The target is benzoylsuccinyl-CoA thiolase from Actinomycetota, possibly one domain of it. The surface that the binder covers is largely greasy and aromatic. W40 and F42 stand at one side, F35, F36 and W65 lie near the middle, and L9, F12, L102, L127 and W138 offer further hydrophobic ground. Prolines P46, P74 and P75 add firm, nonpolar patches, while R44, E93 and R98 supply charge.

Target sequence: MATKRVPALEGFFREEDDGTARLLGGRCVKCGASFFPMQWSFCRNPVCEGAPLDEIELSHTGTLWSFADNQFSPPPPYPQADPFVPYGVAAVELTAERMVVLGQLASGTDTKTLSVGVEMELVVEPLYETAEEIRTVWKWKVADKS

The binder is a 74-residue minibinder. Its strand 1 runs beside the target's R98 and V100, its strand 2 reaches R44 and N45, and its helix 1 lies across the hydrophobic ground.

Starting design: DEDDYRLSDIENDEERGRSLMARVYPDGTVKLLYTDYKNPEKDRVEKMKMSEEEARKFVLKLLIQGYFKLFRKR

In silico complex, binder last:
């Protein structure tokens, strides 16, 4: 029986059948500021008096802005793997959006080989599984070099 | 340049109408933007100066905390 893939967080990202993915954010119709997650329908930029946000797909590539090797289980209520497997995290700069977005590092990423400024690509990978479902989340992978 | 920054969404509490964001400038200046939509008089901007490297590490720690809160039920 095939286990169904389901987003761990609905409305945060879109995954295509070919495995490509985009984060779903917002862009202010007045000031152009971008937000992720959208969660609010209005602009949170202080100089913009709550103008509406358009829903947008964010850039799927960016540059590594900061990262950490997370060796500890996150506190509740974060979904728990059993057994817990430590993971890295990356903040990736999206130049077009002028923003920084955090995500886990993709499975198999060796943080010892990372450096700020390397190109990163958005991917969707399992976060945890249940008997019936694979819960997925966005992550950052080092982009393939040509 | 006041407009040369990267914006990071740190935490959002939609139920209470509160938002925390960070603007990070190339020179390492960080502005934390706290907004309380139900009590606007409590809005705050905190400005900090540090090296660019320190700013990125500081904001990363904040982003990690906010990231885990996304999985909390409301």
């Amino acid at each position: 029986m095939a286990t169904k893939r389901v987003p761990a967080l609905e409305g945060f990202f879109r995954e295509e059948d070919d495995g490509t993915a985009r984060l779903l954010g917002g862009r202010c119709v007045k000031c152009g500021a971008s937000f992720f997650p959208m969660q609010w329908s209005f602009c949170r930029n202080p100089v913009c008096e709550g103008a509406p946000l358009d829903e947008i797909e964010l850039s799927h590539t960016g540059t590594l802005w900061s990262f950490a090797d997370n060796q500890f289980s996150p506190p509740p209520p974060y979904p728990q793997a059993d057994p817990f497997v430590p993971y890295g995290v990356a903040a990736v700069e999206l130049t077009a959006e002028r923003m920084v977005v955090l995500g886990q590092l993709a499975s198999g990423t060796d943080t010892k080989t990372l450096s700020v400024g390397v190109e990163m690509e958005l991917v969707v990978e399992p976060l945890y599984e249940t008997a019936e479902e694979i819960r997925t989340v966005w992550k950052w992978k080092v982009a393939d070099k040509s | 340049d006041e407009d040369d920054y990267r914006l990071s969404d740190i935490e959002n509490d939609e139920e209470r109408g509160r938002s925390l964001m960070a603007r990070v400038y190339p020179d390492g200046t960080v502005k934390l933007l706290y907004t309380d939509y139900k009590n606007p008089e409590k809005d705050r901007v905190e400005k900090m100066k540090m090296s660019e490297e320190e700013a990125r590490k500081f904001v990363l720690k904040l982003l990690i905390q906010g990231y885990f809160k996304l999985f909390r039920k409301r």

All structures and outcomes here are computed, not measured: a structure prediction model's confidence in the interface stands in for the effect of each sequence change. Each design is compared with the incumbent, the best design so far, which at first is the starting design.

### Design 1: N12 and Y67

Are N12->D and Y67->E likely to make the binder stickier toward the target? In the incumbent, N12 on strand 1 hydrogen-bonds to the target's W40 and R44 and rests against W40. Y67 on helix 1 lies against L102, Q104 and W138 and hydrogen-bonds to Q104.

Result: No, the binder is predicted to be far less sticky, and the incumbent stays. The model gives no trustworthy placement for either new side chain, so there are no new contacts to compare. A likely reason is that E67 brings negative charge to a largely hydrophobic area, though the pair is not separated here.

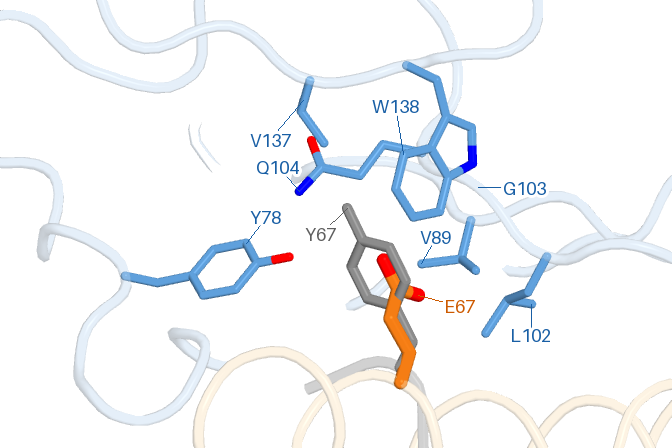
Close-up of Y67->E, with the old side chain in gray, the new one in orange and target residues Y78, V89, L102, G103, Q104, V137 and W138 in blue. Here and below, any dashes link polar atoms that lie close in one sampled model; the text goes by what most predictions agree on, which may be fewer bonds.

### Design 2: N12 and R18

Would N12->D plus R18->M be considered an affinity-maturing change? N12 has the W40 and R44 contacts just described. R18, on strand 2, only grazes the target's W40.

Result: No, predicted affinity stays about flat, and the incumbent is kept. D12 forms a salt bridge with R44, hydrogen-bonds to W40 and touches Q39, while M18 still only grazes W40. The new charge pairing probably makes up for what asparagine offered. Nearby, binder residues R6 and L7 each lose a contact with V100.

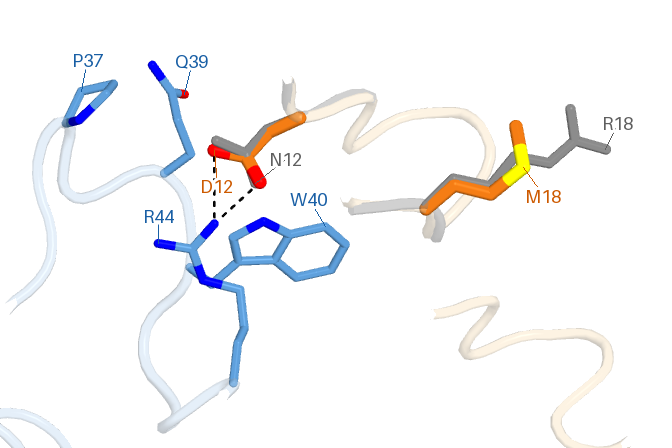
Close-up of N12->D and R18->M beside target residues P37, Q39, W40 and R44.

### Design 3: F68 and L70

How do F68->Y and L70->Q alter the way the binder recognises the target? Both residues sit on helix 1. F68 leans on the target's P74 and P75, and L70 on L9 and F12.

Result: Recognition is predicted to improve, and this design becomes the incumbent. Y68 now touches P74, Y78 and Y87 and hydrogen-bonds to Y87. Q70 keeps its contacts with L9 and F12, while N12 loses its hydrogen bond to W40. The contacts do not settle which edit brings the gain.

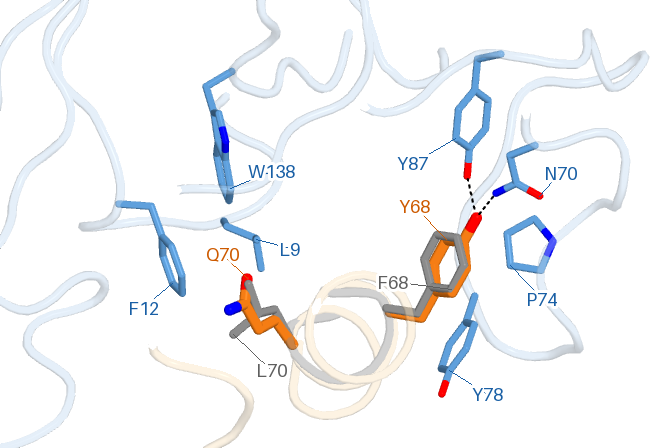
Close-up of F68->Y and L70->Q with target residues L9, F12, N70, P74, Y78, Y87 and W138.

### Design 4: R56 and L60

Rate R56->E with L60->V as a modification to the binder's binding. On helix 1, the R56 side chain hydrogen-bonds to the backbone of the target's W65 and lies against that residue. L60 nestles against S66, F67 and A68.

Result: Very harmful, most likely, by the model's estimate; the incumbent stands. No reliable pose emerges, so the new contacts are unknown. Reversing the charge at 56 and trimming the hydrophobic side chain at 60 could each contribute, and this design cannot divide the blame.

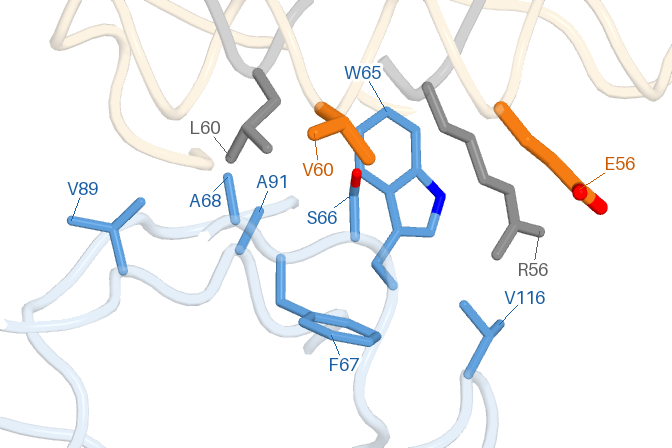
Close-up of L60->V and R56->E, laid onto the earlier design's pose, with target residues W65, S66, F67, A68, V89, A91 and V116.

### Design 5: R6 and N12

Are R6->S and N12->Y likely to make the binder stickier toward the target? Both are on strand 1. R6 forms a salt bridge with the target's E93 and touches R98, a neighbour of like charge. N12 rests on Q39 and W40.

Result: No, stickiness is predicted to be about unchanged, so the incumbent remains. S6 hydrogen-bonds to W65 and E93 and touches W65, and Y12 stays against W40. Binder residue D4 also gains a salt bridge with R98. Losing the R6 charge pair may be offset by these polar contacts and by relief from the like charge of R98.

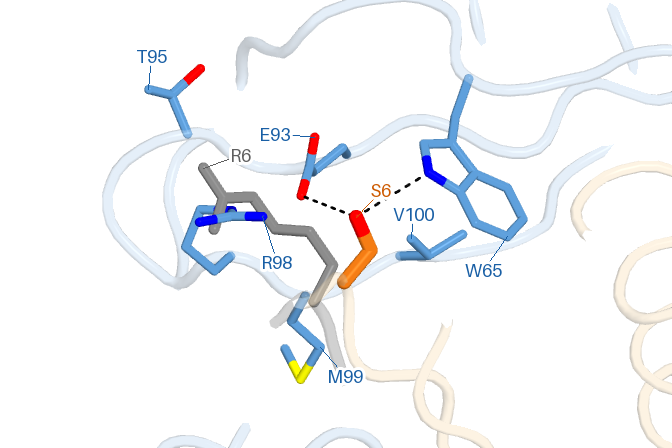
Close-up of R6->S with target residues W65, E93, T95, R98, M99 and V100.

### Design 6: Y37 and F71

Would Y37->M plus F71->S be considered an affinity-maturing change? Y37, in a binder loop, touches the target's W40, F42 and R44. F71, on helix 1, lies against L9, P79 and L127.

Result: No, the pair is predicted to erode affinity, and the incumbent stays. M37 keeps F42 and R44 but loses W40, while S71 makes only slight contact with L9 and Y78. Small, polar serine probably fills this greasy spot poorly, although the change at 37 may share the cost.

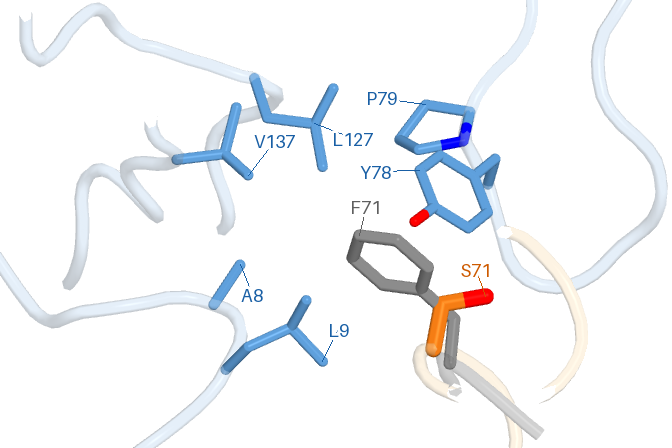
Close-up of F71->S with target residues A8, L9, Y78, P79, L127 and V137.

### Design 7: E14 and Y68

How do E14->F and Y68->M alter the way the binder recognises the target? E14, in a loop, makes light contact with the target's Q39 and W40. Y68, on helix 1, touches P74, Y78 and Y87 and hydrogen-bonds to Y87.

Result: Recognition is predicted to be about unchanged; the incumbent is kept. F14 settles more fully against Q39 and W40, as an aromatic side chain plausibly would. M68 loses the hydrogen bond and has only light contact with F72, P74, P75 and Y87. A gain at one position may be hiding a loss at the other.

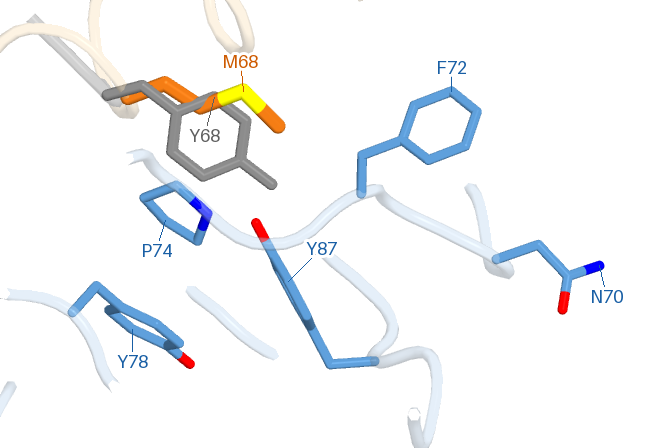
Close-up of Y68->M with target residues N70, F72, P74, Y78 and Y87.

### Design 8: D3 and M21

Rate D3->E with M21->W as a modification to the binder's binding. D3, in a loop, uses its backbone to hydrogen-bond to the target's R98. M21, on strand 2, sits against F35 and R44.

Result: Harmful, most likely, as the model sees it, and the incumbent survives. E3 keeps the backbone bond. W21 holds F35 and R44 and adds N45 and P46, yet the design falls behind. Binder residue Y67 also shifts from Q104 to Y78. The contacts do not explain the loss, though tryptophan's bulk may be hard to accommodate.

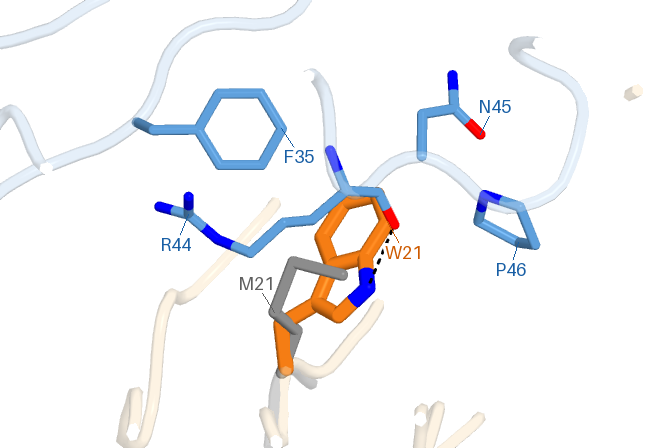
Close-up of M21->W with target residues F35, R44, N45 and P46.

### Design 9: D13 and R23

Are D13->K and R23->M likely to make the binder stickier toward the target? D13, on strand 1, only brushes the target's W40. R23, on strand 2, hydrogen-bonds to N45.

Result: No, stickiness is predicted to be about unchanged, with no change of incumbent. K13 brushes Q39 and W40, and M23 lightly meets P46 instead of bonding to N45. Binder residue S19 gains a hydrogen bond to R44, which may help offset the lost one.

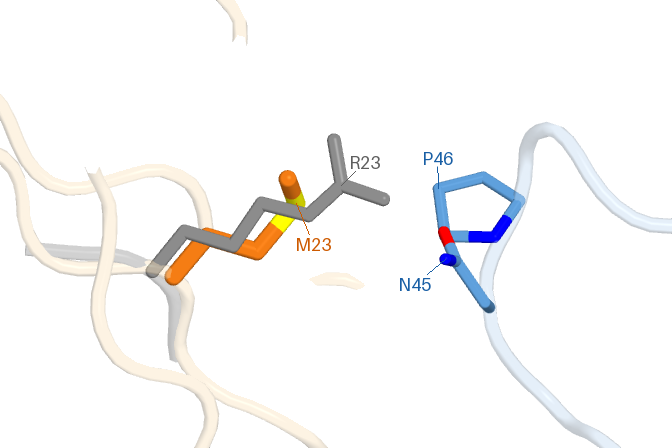
Close-up of R23->M with target residues N45 and P46.

### Design 10: R18 and L60

Would R18->L plus L60->H be considered an affinity-maturing change? R18 on strand 2 has slight contact with the target's W40. L60 on helix 1 rests against S66, F67 and A68.

Result: No, the pair is predicted to erode affinity badly, and the incumbent stays. L18 has no lasting contact with the target. H60 hydrogen-bonds to the backbone of F67 and touches A68, but its contact with S66 is gone. Elsewhere, N12 leaves W40 and V24 leaves W65. Polar histidine is probably a poor substitute for leucine here.

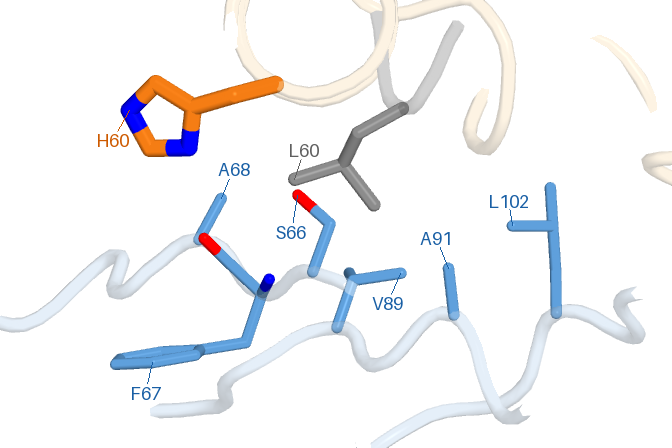
Close-up of L60->H with target residues S66, F67, A68, V89, A91 and L102.

### Design 11: L60 and I64

How do L60->I and I64->H alter the way the binder recognises the target? These helix 1 residues are neighbours across one turn. L60 has its S66, F67 and A68 contacts, and I64 lies against the target's V89 and L102.

Result: Recognition is predicted to be about unchanged, and the incumbent holds. I60 touches S66, F67, V89, A90, A91 and L102. H64 keeps V89 and L102, adds N70 and Y87, and hydrogen-bonds to Y87. Isoleucine probably serves at 60 because it keeps leucine's size and greasy character.

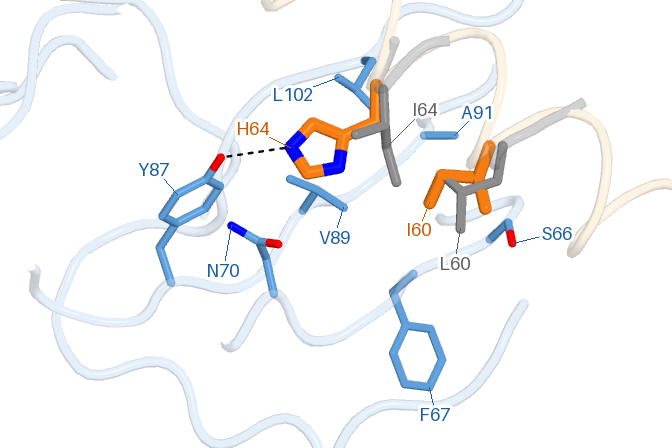
Close-up of L60->I and I64->H with target residues S66, F67, N70, Y87, V89, A91 and L102.

### Design 12: D3 and S8

Rate D3->E with S8->T as a modification to the binder's binding. D3 offers its backbone bond to the target's R98. S8, on strand 1, lightly meets V100.

Result: Neutral, most likely, on the model's ranking; the incumbent stays. E3 repeats the backbone bond. T8 rests against V100, and its side chain hydrogen-bonds to that residue's backbone. E14 gains a hydrogen bond to Q39 as Y67 loses one to Q104, an exchange that may help explain the level outcome.

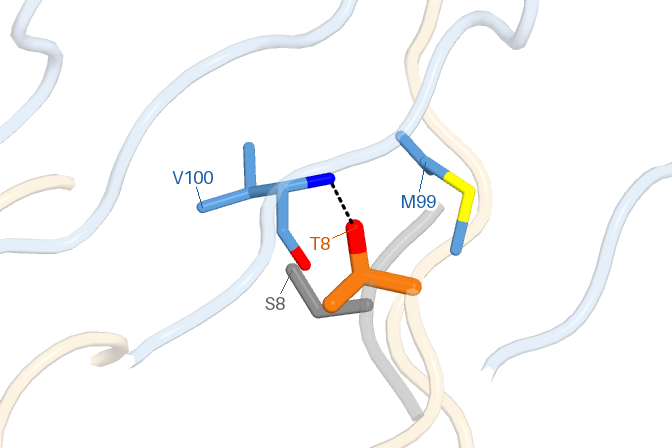
Close-up of S8->T with target residues M99 and V100.

### Design 13: R6 and L60

Are R6->Y and L60->S likely to make the binder stickier toward the target? R6 on strand 1 pairs with the target's E93 and touches R98. L60 on helix 1 covers S66, F67 and A68.

Result: No, the binder is predicted to be far less sticky, and the incumbent remains. The model finds no dependable pose, so the new contacts cannot be read. Serine at 60 gives up most of leucine's hydrophobic bulk, a likely contributor, but tyrosine at 6 is not cleared.

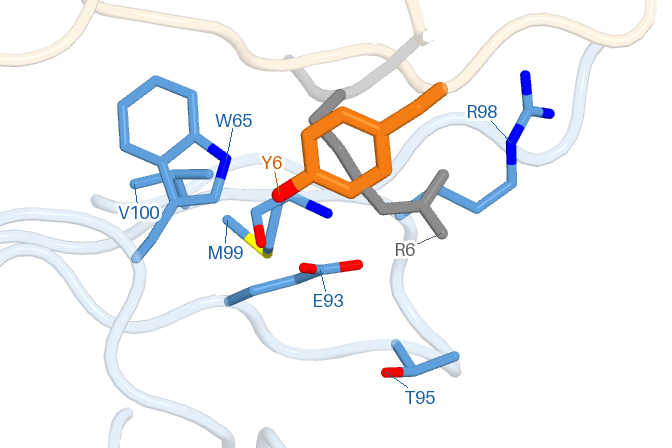
Close-up of R6->Y, laid onto the earlier design's pose, with target residues W65, E93, T95, R98, M99 and V100.

### Design 14: D13 and R72

Would D13->S plus R72->G be considered an affinity-maturing change? D13 on strand 1 just brushes the target's W40. R72, near the end of helix 1, has no lasting contact with the target.

Result: No, the pair is predicted to erode affinity severely, so the incumbent stays. S13 still brushes W40, and G72 still touches nothing for long. Yet N12 loses W40, I64 loses L102 and Y67 loses Q104. The direct contacts do not explain so large a drop; glycine's flexibility may disturb the helix.

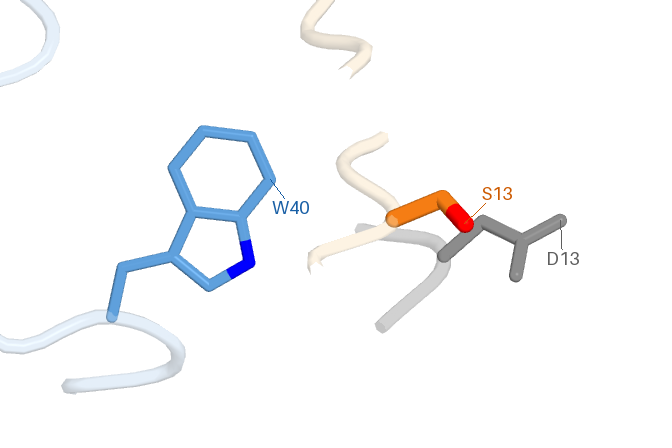
Close-up of D13->S with target residue W40.

### Design 15: L7 and S8

How do L7->Q and S8->A alter the way the binder recognises the target? Both sit on strand 1. L7 forms backbone-to-backbone hydrogen bonds with the target's R98 and V100, and S8 lightly meets V100.

Result: Recognition is predicted to improve, and this design becomes the new incumbent. Q7 keeps both backbone bonds and A8 keeps its light contact. Binder residue Y5 now touches and hydrogen-bonds to R98, and Y37 hydrogen-bonds to W40, while D9 loses its salt bridge with R44. The gains around the edits may matter more than the new side chains, but neither edit can be credited alone.

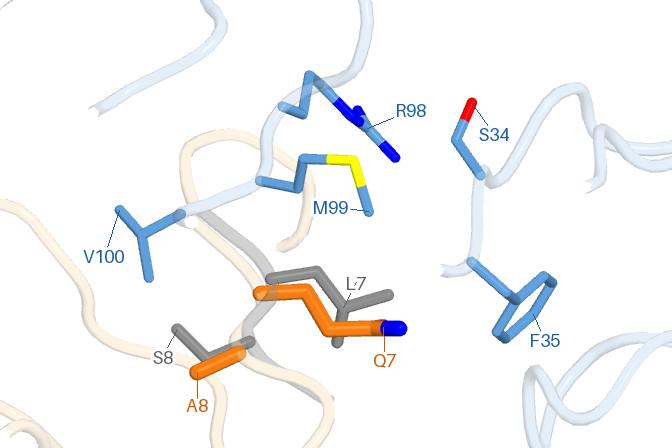
Close-up of L7->Q and S8->A with target residues S34, F35, R98, M99 and V100.

### Design 16: E14 and Y37

Rate E14->P with Y37->F as a modification to the binder's binding. Both are loop residues. E14 hydrogen-bonds to the target's Q39 and W40; Y37 hydrogen-bonds to W40 and rests on W40 and F42.

Result: Neutral, most likely, in the model's view, and the incumbent is kept. P14 touches only Q39. F37 loses the hydrogen bond but stays against W40 and F42 and adds R44. Retaining the aromatic ring probably preserves most of what tyrosine does.

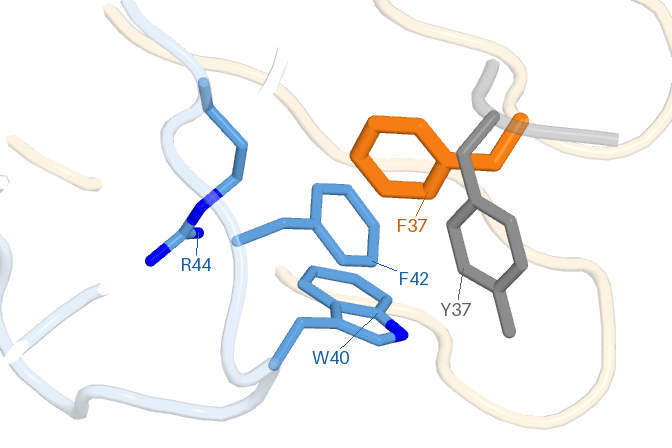
Close-up of Y37->F with target residues W40, F42 and R44.

### Design 17: R56 and L63

Are R56->Y and L63->E likely to make the binder stickier toward the target? Both are on helix 1. The R56 side chain hydrogen-bonds to the backbone of the target's W65 and rests on that residue, while L63 lies against L102.

Result: No, the binder is predicted to be far less sticky, and the incumbent stays. Y56 still touches W65 but without the hydrogen bond, and E63 still touches L102. Placing a charge against hydrophobic L102 is a likely cost, though the lost bond at 56 may add to it.

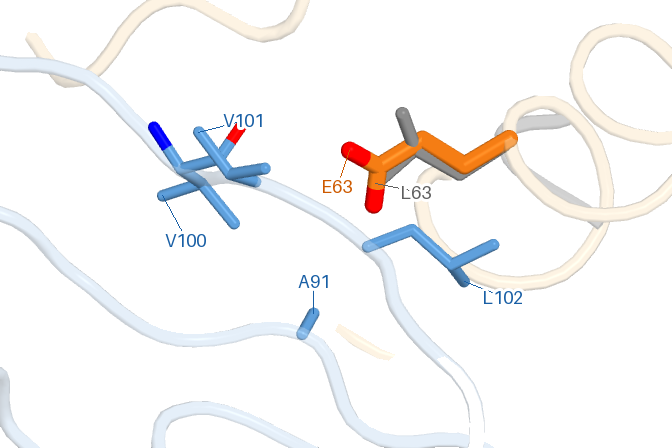
Close-up of L63->E with target residues A91, V100, V101 and L102.

### Design 18: Y37 and Y68

Would Y37->F plus Y68->F be considered an affinity-maturing change? Y37 has its W40 and F42 contacts and the W40 hydrogen bond. Y68 on helix 1 touches the target's P74 and hydrogen-bonds to Y87.

Result: No, predicted affinity stays about flat, and the incumbent holds. F37 touches W40, F42 and R44, and F68 touches P74, Y78 and Y87. Both hydrogen bonds vanish at little apparent cost, probably because the aromatic contacts remain. That casts doubt on the Y87 bond as the source of design 3's gain.

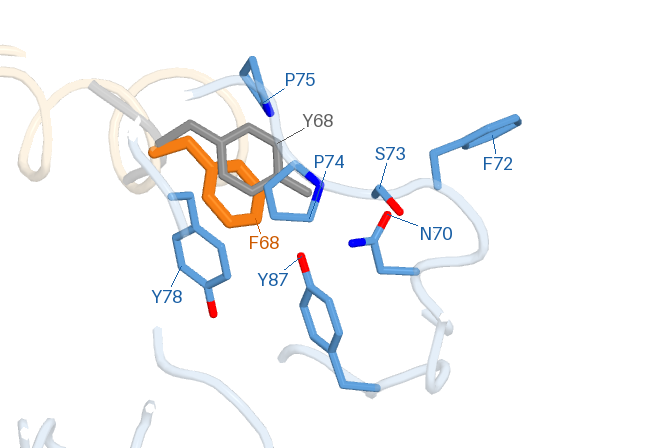
Close-up of Y68->F with target residues N70, F72, S73, P74, P75, Y78 and Y87.

### Design 19: Q7 and Y67

How do Q7->Y and Y67->T alter the way the binder recognises the target? Q7 on strand 1 bonds through its backbone to the backbones of R98 and V100. Y67 on helix 1 lies against the target's L102, Q104 and W138.

Result: Recognition is predicted to worsen, and the incumbent stays. Y7 keeps the backbone bonds, touches R98 and M99, and hydrogen-bonds to the backbones of S34 and F35. T67 retains only L102. Losing tyrosine's large ring at 67 is a plausible cause, although Y5 also loses its side contact with R98.

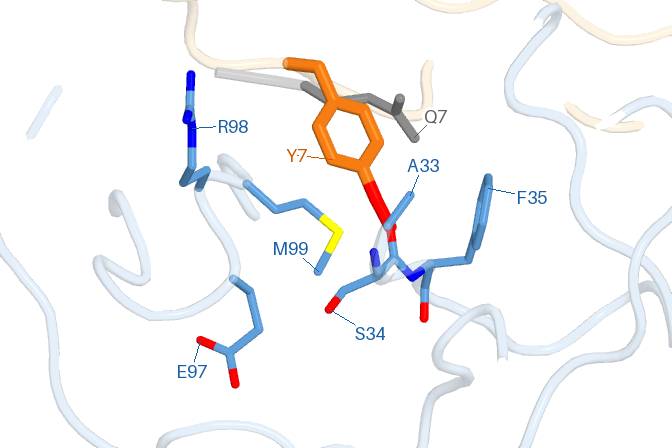
Close-up of Q7->Y with target residues A33, S34, F35, E97, R98 and M99.

### What this target wants from a binder

The overall best is design 15, predicted to be better than the start. It carries F68->Y, L70->Q, L7->Q and S8->A.

Final design: DEDDYRQADIENDEERGRSLMARVYPDGTVKLLYTDYKNPEKDRVEKMKMSEEEARKFVLKLLIQGYYKQFRKR

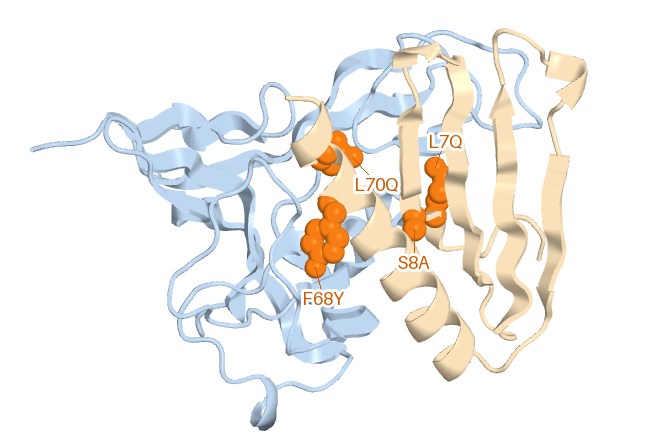
The whole final complex, with the target in pale blue, the binder in pale orange and the side chains that differ from the start as orange spheres.

The predictions favor a binder whose helix 1 keeps a hydrophobic and aromatic face. Position 60 wants a large greasy side chain: isoleucine is tolerated, whereas valine, histidine and serine all appear in designs that fall far behind. Position 63 appears to want a hydrophobic residue against L102, and 67 a large aromatic one, since glutamate and threonine there both accompany losses. F71 seems worth keeping, and so does R56 beside W65. Each of these losses came from paired edits, so the lessons are strong hints, not proofs.

Other positions are more forgiving. Position 37 accepts phenylalanine as well as tyrosine, and 68 accepts tyrosine, phenylalanine or methionine without a clear loss. I64 can become histidine. On strand 1, the backbone bonds to R98 and V100 persist with different side chains at 7, and glutamine there, with alanine at 8, belongs to the best design. Glutamine also suits 70 in that design. Positions 3, 12, 14 and 23 each tolerate the changes tried.

What to avoid, on these predictions, is charge or small polar side chains in the helix's greasy face, and probably tryptophan at 21. Glycine at 72 is also suspect, though its partner edit at 13 leaves that open. More contacts do not guarantee a better predicted interface.